Nanobody mutations against a putative pterin-4-alpha-carbinolamine dehydratase

The target is a putative pterin-4-alpha-carbinolamine dehydratase from Gordoniaceae. Its binding site spans helices, strands and loops, mixing acidic side chains with aromatic and aliphatic ones.

Target sequence: MAPSPRKPVTAADASTRLSDPWRVIGNSVRAGYNTQSMARGVRFLHRIAQEAEIADHHPDIDLRYGTIHLTISTHSSHRITEADVGLANLIAQIARELELEPLSIPETRFDVAIDALDIDRIRPFWLAVLGYTQLDGEARELAAADLVDPAGRLPAIWFQQMDSERSQRNRIHIDLWIPHDEVDARLQAARDAGGTLVSDEFAPSWWVLADAEGNEVCLCTWQERADKGFIGA

Starting nanobody: EVQLLESGGGEVQPGGSLRLSCAASGFTLSLFPMHWYRQAPGKQREWVSTIFSSGLTLYAESVKGRFTISRDNAKNTLYLQMSSLRAEDTAVYYCARIQRSPIGANVWGQGTLVTVKP

Folding the sequences together gives this model.
């Protein structure tokens, strides 16, 4: 008997079962392909759409002139599922049949973190300015996001609780989600460009890097998050 | 000043129970995700349990069903109720507040030793 399409799959299990170039990025799986032309991209899209309708599971698709970018997720659970992995691997097979090359640029996603003393006081401002919707209860924690773009196109916002005022002004940082096998190259490139590693205490789940003026970014992977009590992988 | 102080460790026979406490000062504990970790001699620190500000709880597979994380907001204190203890639970137990803040620091307690006698 086949597994339920909505059965959750751990990030580690998904990572080992995904066909290249598909990678786990947060709670989704992503890939990009060189299609060489819009017409070939539409042909690929057409094949994908046929299989997605059969599977009753659909990717988000960003079709460009010579490239296509694909994201598969299960919005109802905020977890990777059998349907996500199955559809990703089927699309990888179609890409091979059509002789499409993976993009050399890794797929990534970033979210924005805002440190706040009183999250409830500042949330209405960000909702109003961004036109976002709020996740509540367990959904907020499972998605690792507080405010989300209802169109599904722009980065999510999460709020990190502060305990007291601090003289340092930086209250906002980027969480950049990258493929697990990109980390070493990205860390080296950051150091070569004058950056510093501020913390690796929770690697491989995340690293904290800073530029020469102390502005920070977190590099995030799916790795070991469940093993460390974190959500969002 | 932000501090975490664990207590309640000690020696116990296999199958026994202990309750660990973690008193927080300098911040309101219920506003943050709070964690328990442990470190056995010669091993890496490992996660045990988390309670989120919402009250959602998570447990490592090795302790699920035996350990219960909770908090008392009036006392600003985190707890770990441990039962059915085994020799492999012997470790120094730490409570922690973990943040991904670019400037913020993780806050760890000093630890409390739990020894489960063979």
């Amino acid at each position: 008997m086949a597994p339920s399409p909505r059965k959750p799959v751990t990030a580690a299990d998904a990572s080992t079962r995904l066909s290249d170039p598909w990678r786990v990025i947060g709670n989704s799986v992503r890939a990009g392909y060189n299609t060489q032309s819009m017409a070939r991209g539409v042909r690929f899209l057409h094949r994908i759409a046929q299989e997605a309708e059969i599977a009753d599971h659909h990717p988000d698709i960003d079709l460009r002139y010579g490239t296509i970018h694909l994201t598969i997720s299960t919005h109802s659970s905020h977890r990777i599922t059998e349907a996500d992995v199955g559809l990703a691997n089927l699309i990888a097979q179609i890409a091979r049949e059509l002789e499409l090359e993976p993009l050399s640029i890794p797929e990534t996603r970033f979210d924005v973190a805002i440190d706040a003393l009183d999250i409830d006081r500042i949330r209405p401002f960000w909702l109003a300015v961004l036109g976002y919707t709020q996740l509540d209860g367990e959904a907020r924690e499972l998605a690792a996001a507080d405010l989300v773009d209802p169109a599904g196109r722009l980065p999510a916002i999460w709020f990190q609780q502060m305990d007291s005022e601090r003289s340092q002004r930086n209250r906002i940082h980027i969480d950049l989600w990258i493929p697990h096998d990109e980390v070493d190259a990205r860390l080296q490139a950051a150091r070569d460009a004058g950056g510093t590693l501020v913390s690796d205490e929770f690697a491989p789940s995340w690293w904290v890097l800073a530029d020469a003026e102390g502005n920070e970014v977190c590099l995030c992977t799916w790795q070991e998050r469940a093993d460390k009590g974190f959500i969002g992988a | 000043e932000v501090q975490l102080l664990e207590s309640g460790g000690g020696e116990v026979q296999p199958g026994g129970s202990l309750r660990l406490s973690c008193a927080a000062s300098g911040f309101t504990l219920s506003l943050f995700p709070m964690h328990w970790y442990r470190q056995a001699p010669g091993k890496q620190r490992e996660w045990v349990s988390t309670i989120f500000s919402s009250g959602l709880t998570l447990y490592a597979e090795s302790v699920k069903g035996r350990f219960t994380i909770s908090r008392d907001n009036a006392k600003n204190t985190l707890y770990l109720q441990m039962s059915s203890l085994r020799a492999e639970d012997t470790a120094v137990y730490y409570c922690a507040r973990i943040q991904r803040s670019p400037i913020g620091a993780n806050v760890w307690g000093q630890g409390t030793l739990v020894t489960v006698k063979p």

All structures and binding outcomes here are computational estimates, and none has been measured. Numbering is sequential along each chain, and cited residues numbered above 110 belong to the target. Each design modifies the current lead, initially the starting nanobody, and its mutations are kept only if predicted binding improves.

1. What does F32H/R100E do to the starting nanobody? Prediction: Binding is reduced. Originally, F32 in CDR1 rests against target Q161, M162 and D163, while R100 in CDR3 forms a salt bridge with D175. Glutamate could repel that aspartate, but the mutant cannot be placed reliably, so the cause is uncertain.

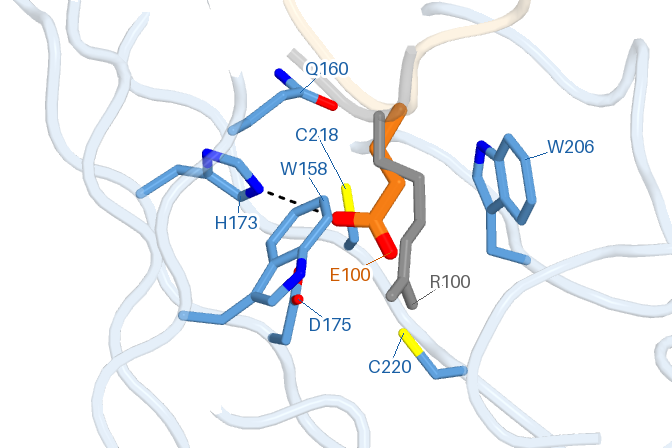
R100E near target D175 and W206, with the old side chain gray, the new one orange and target residues blue. In every panel, a dashed line is a polar contact in that particular model; the description keeps to bonds found in a majority of the models.

2. How does Q99N/N106I in CDR3 fare? Prediction: The pair is harmful. In the lead, Q99 hydrogen-bonds to the target's Q161 backbone, and N106 to E201. A shorter amide and a nonpolar side chain might forfeit these bonds, though the new complex is too uncertain to tell.

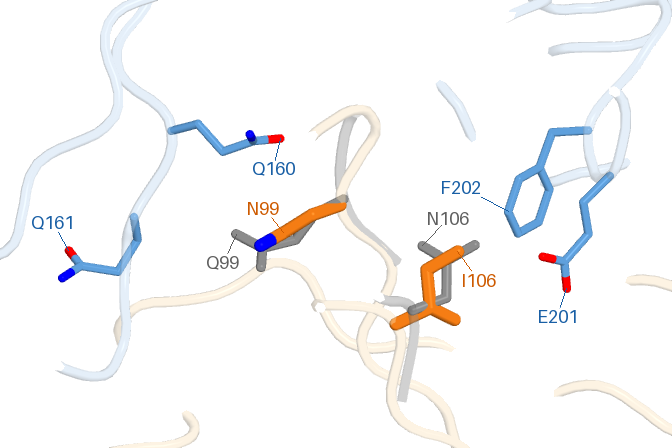
Q99N/N106I with target Q160, Q161, E201 and F202.

3. What follows from L31Q/N106F? Prediction: Binding is reduced. Binder L31 originally lies against target Q161, and phenylalanine cannot reproduce N106's hydrogen bond to E201. Without a dependable model of the mutant, neither change can be singled out.

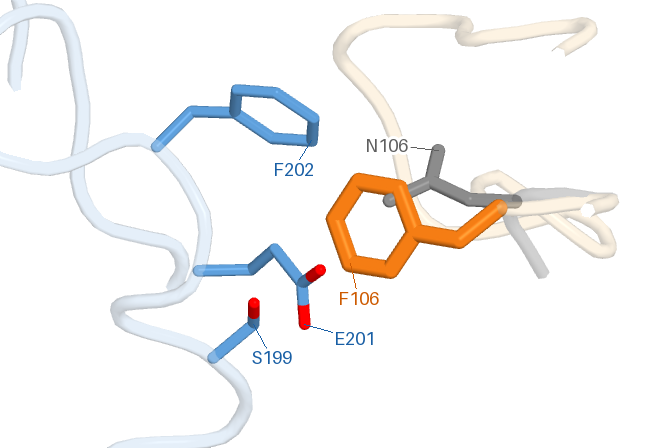
N106F beside target S199, E201 and F202.

4. What is the effect of L31Y/F52G/R100K/I103H? Prediction: Binding improves, and this becomes the current lead. Where I103 only grazed target E216, H103 hydrogen-bonds to it through backbone and side chain and also meets V198. K100 keeps the D175 salt bridge, and Y31 stays against Q161. G52 gives up most contact with E141 and I231, while nearby binder T50 gains contact with I231 and a bond to the G229 backbone. Removing the ring may let CDR2 settle, although no mutation is tested alone.

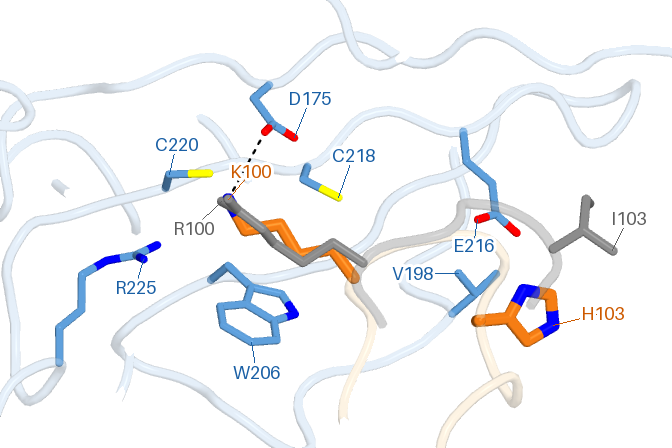
R100K and I103H among target D175, V198, W206 and E216.

5. How does S53Q/N106T compare with this lead? Prediction: The pair is helpful and is carried forward. T106 trades a hydrogen bond with target E201 for contact with F202, whose ring may suit threonine's methyl group. In CDR2, Q53 keeps the backbone bond to E141 but lacks serine's bond to R140 in this model.

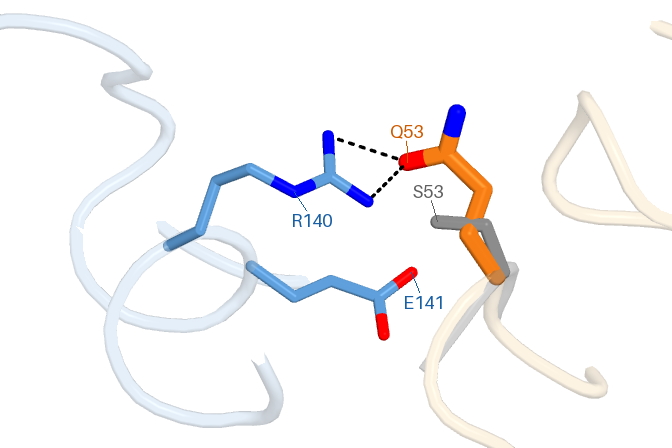
S53Q beside target R140 and E141.

6. What happens with S54R/T106H? Prediction: Binding is greatly reduced. Binder position 54 loses its side-chain hydrogen bond to target E141 and brings a positive charge near R140, a plausible penalty. H106 bonds to E201 while still touching F202, so its own contacts suggest no obvious cost.

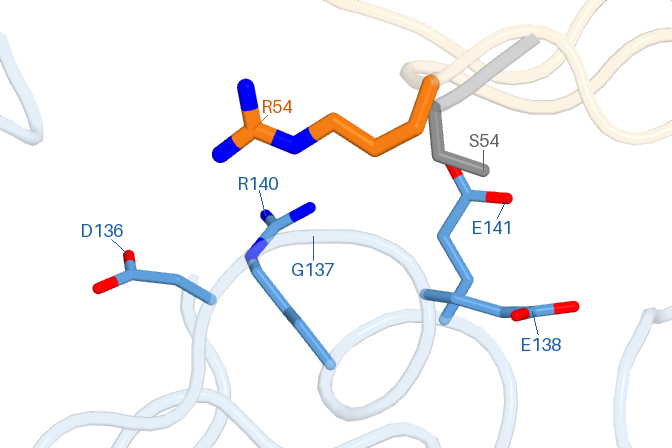
S54R with target G137, E138, R140 and E141.

7. Does Y31L/G52F/K100R/H103L alter binding? Prediction: It is very harmful. F52 and R100 reach more of the target, but L103 loses histidine's bonds to E216, and binder T50 loses its bond to G229. Added bulk apparently cannot replace these polar contacts.

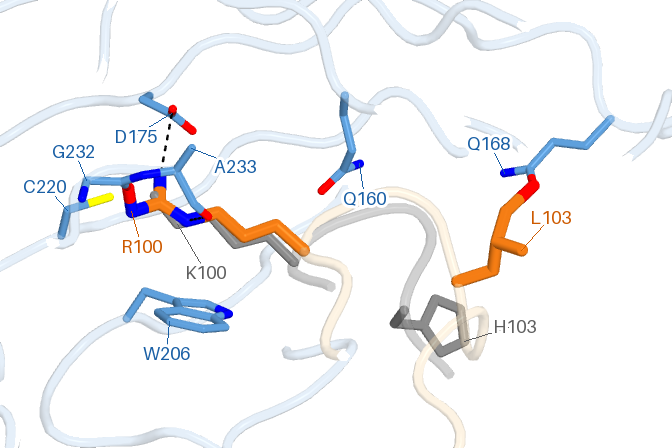
K100R and H103L with target Q160, Q168, D175, W206 and G232.

8. What does T50L/G52N do in CDR2? Prediction: Binding falls sharply. Leucine lacks the hydroxyl that lets T50 bond to the target's G229 backbone, and it finds no lasting contact. N52 gains a bond to E141, but neighbouring Q53 loses its own, suggesting a disturbed loop.

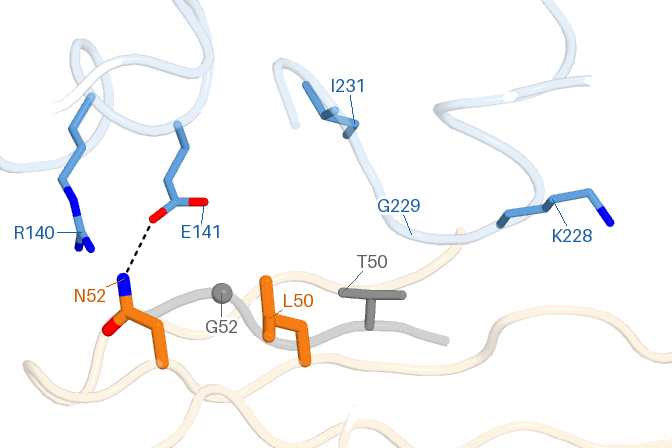
T50L/G52N near target E141, G229 and I231.

9. How does G52Y/Q99T/S101G/H103Y fare? Prediction: Binding is greatly reduced. Y52 adds bonds to the target backbone at G229 and I231, but T99 and G101 largely withdraw from Q160. Binder positions 101 and 103 both lose their bonds to E216, with Y103 lying instead against R166, Q168 and N170. The CDR3 losses may outweigh any gain.

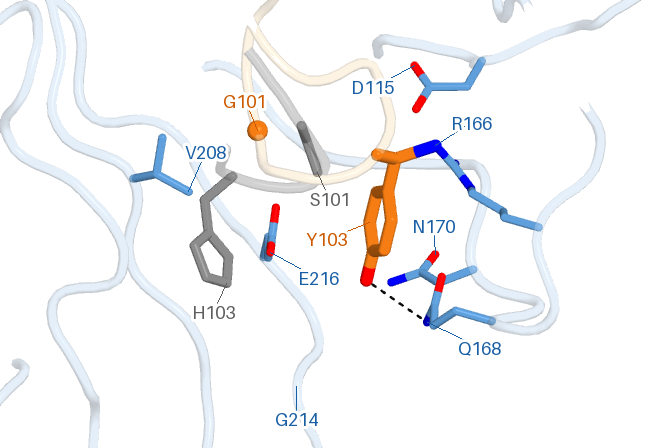
H103Y and S101G near target R166, Q168 and E216, with the old binder laid onto the new pose.

10. What follows from L58I/K100A? Prediction: Binding improves, giving a new current lead. I58 touches target G229 and I231, as leucine did. A100 stays against W206 but gives up the D175 salt bridge and C218 contact. Removing a positive charge near target R225 may compensate, though the gain could also come from I58.

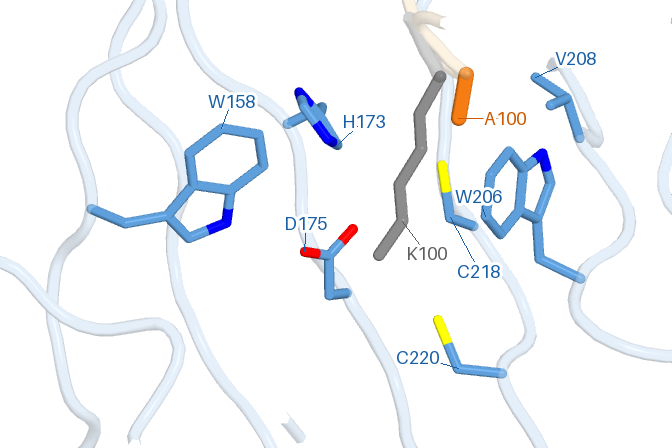
K100A among target D175, W206 and C218.

11. What is the effect of Y31M/F32Y/G52L/L56A? Prediction: The set is very harmful. A56 abandons leucine's contacts with target E138, L142 and I231. L52 reaches E141 and I231, while binder Q53 loses its bonds to R140 and E141. These CDR2 changes look costlier than those in CDR1, which keeps Q161 contact and gains a bond from Y32 to D163.

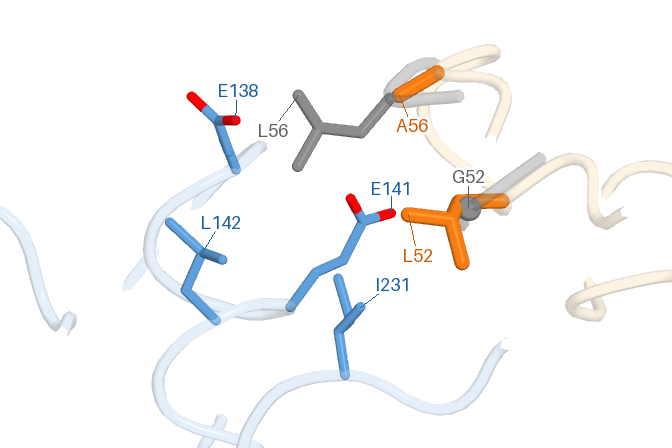
L56A and G52L with target E138, E141, L142 and I231.

12. What happens with P33L/G55E? Prediction: Binding is reduced. L33 gains contact with target I231, while E55, like glycine, only skims E141. Binder S54 and L56 lose some packing. Replacing proline and glycine may reshape the loops, and this acidic patch may disfavor another negative charge.

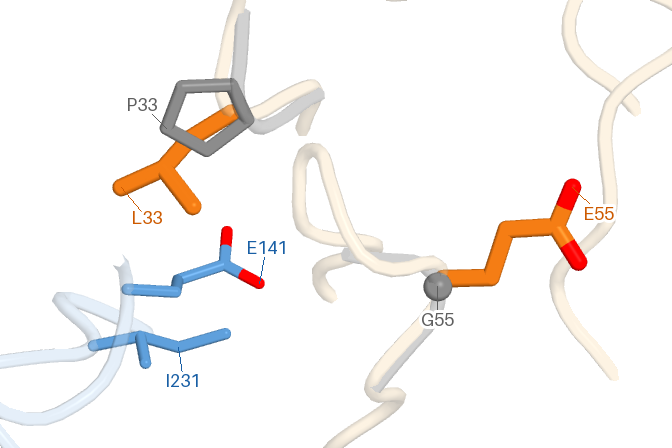
P33L/G55E near target E141 and I231.

13. Does Q53W/A100V alter binding? Prediction: The pair is harmful. W53 leans against target R140, replacing a hydrogen bond that Q53 makes in the current lead. V100 adds contacts with W158, Q160 and C218, but binder S101 loses Q160, H173 and E216, perhaps displaced by its branched neighbour.

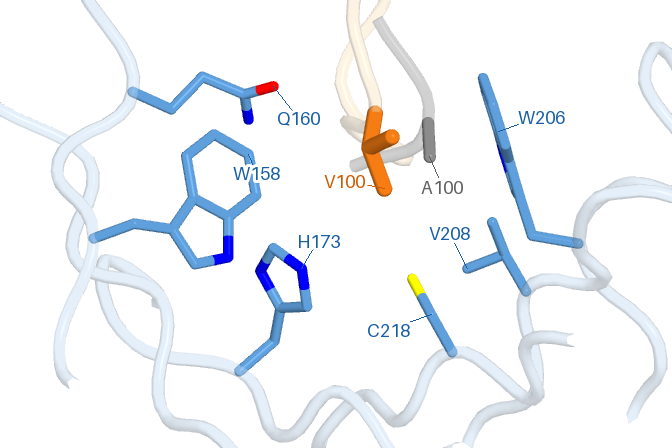
A100V among target W158, Q160, W206 and C218.

14. How does L56F/I98V compare with the lead? Prediction: Binding drops steeply. F56 keeps target E138 but loses L142 and I231, suggesting that a flat ring fits less well than leucine. V98 retains F202, W206 and F230 as partners, so any cost of shortening it is not evident from the contacts.

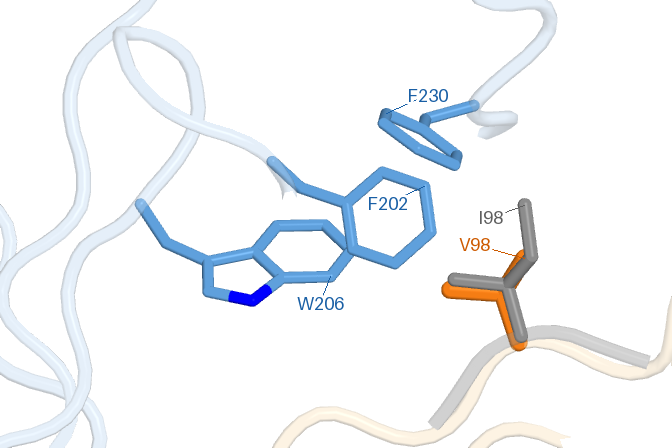
I98V beside target F202, W206 and F230.

15. What does S101G/H103Y do on its own? Prediction: Binding is reduced. G101 loses serine's bonds to target Q160 and E216, and Y103 leaves V198 and E216 for R166 and Q168. This echoes design 9 and supports a role for E216, without separating the two mutations.

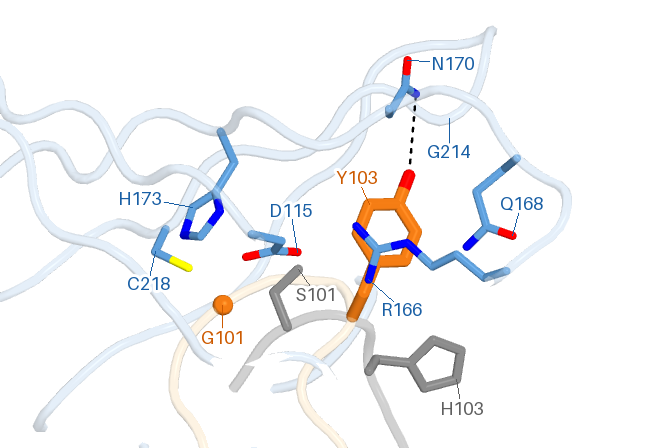
S101G/H103Y near target R166, Q168 and H173, with the old binder laid onto the new pose.

16. What follows from Y31W/G52R? Prediction: The pair is very harmful. W31 preserves contact with target Q161. R52 bonds to the backbone of G229 and F230, but binder T50 loses its G229 bond and I231 contact, and the bond to K228 passes from framework Y37 to W47. Arginine may crowd an arrangement that glycine permits.

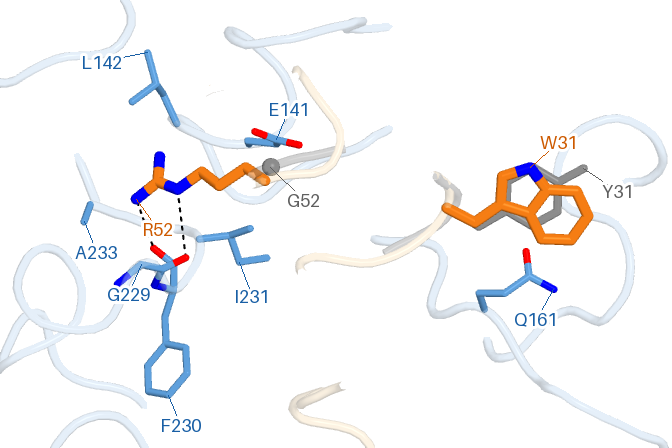
Y31W/G52R with target E141, Q161, G229 and F230.

The best overall is design 10, with far better predicted binding than the start and a confidently modelled interface. It carries L31Y/F52G/S53Q/L58I/R100A/I103H/N106T.

Final nanobody: EVQLLESGGGEVQPGGSLRLSCAASGFTLSYFPMHWYRQAPGKQREWVSTIGQSGLTIYAESVKGRFTISRDNAKNTLYLQMSSLRAEDTAVYYCARIQASPHGATVWGQGTLVTVKP

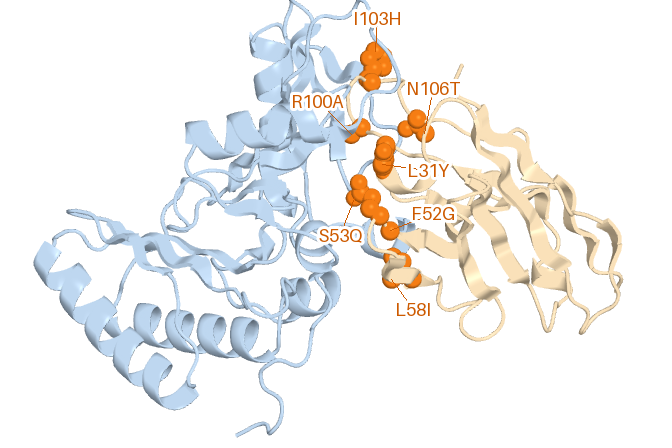
The final complex, with the target pale blue, the binder pale orange and side chains that differ from the start as orange spheres.

Since mutations always came in groups, preferences at individual positions are inferences. In CDR3, the predictions favor compact side chains against the target's aromatic rings: I98 on F202, W206 and F230, A100 on W206, and T106 on F202. They also favor hydrogen-bonding partners for target E216, here S101 and H103. The binder retains R97's salt bridge to D163 and CDR1's aromatic contacts with Q161, whereas a salt bridge to D175 appears dispensable.

In CDR2, the predictions favor glycine at 52, a hydroxyl at 50 for the target's G229 backbone, polar residues at 53 and 54 for R140 and E141, and aliphatic residues at 56 and 58 against I231. They argue against enlarging binder position 52, placing positive charge near target R140 or negative charge near D175, and adding bulk at the expense of neighbouring hydrogen bonds.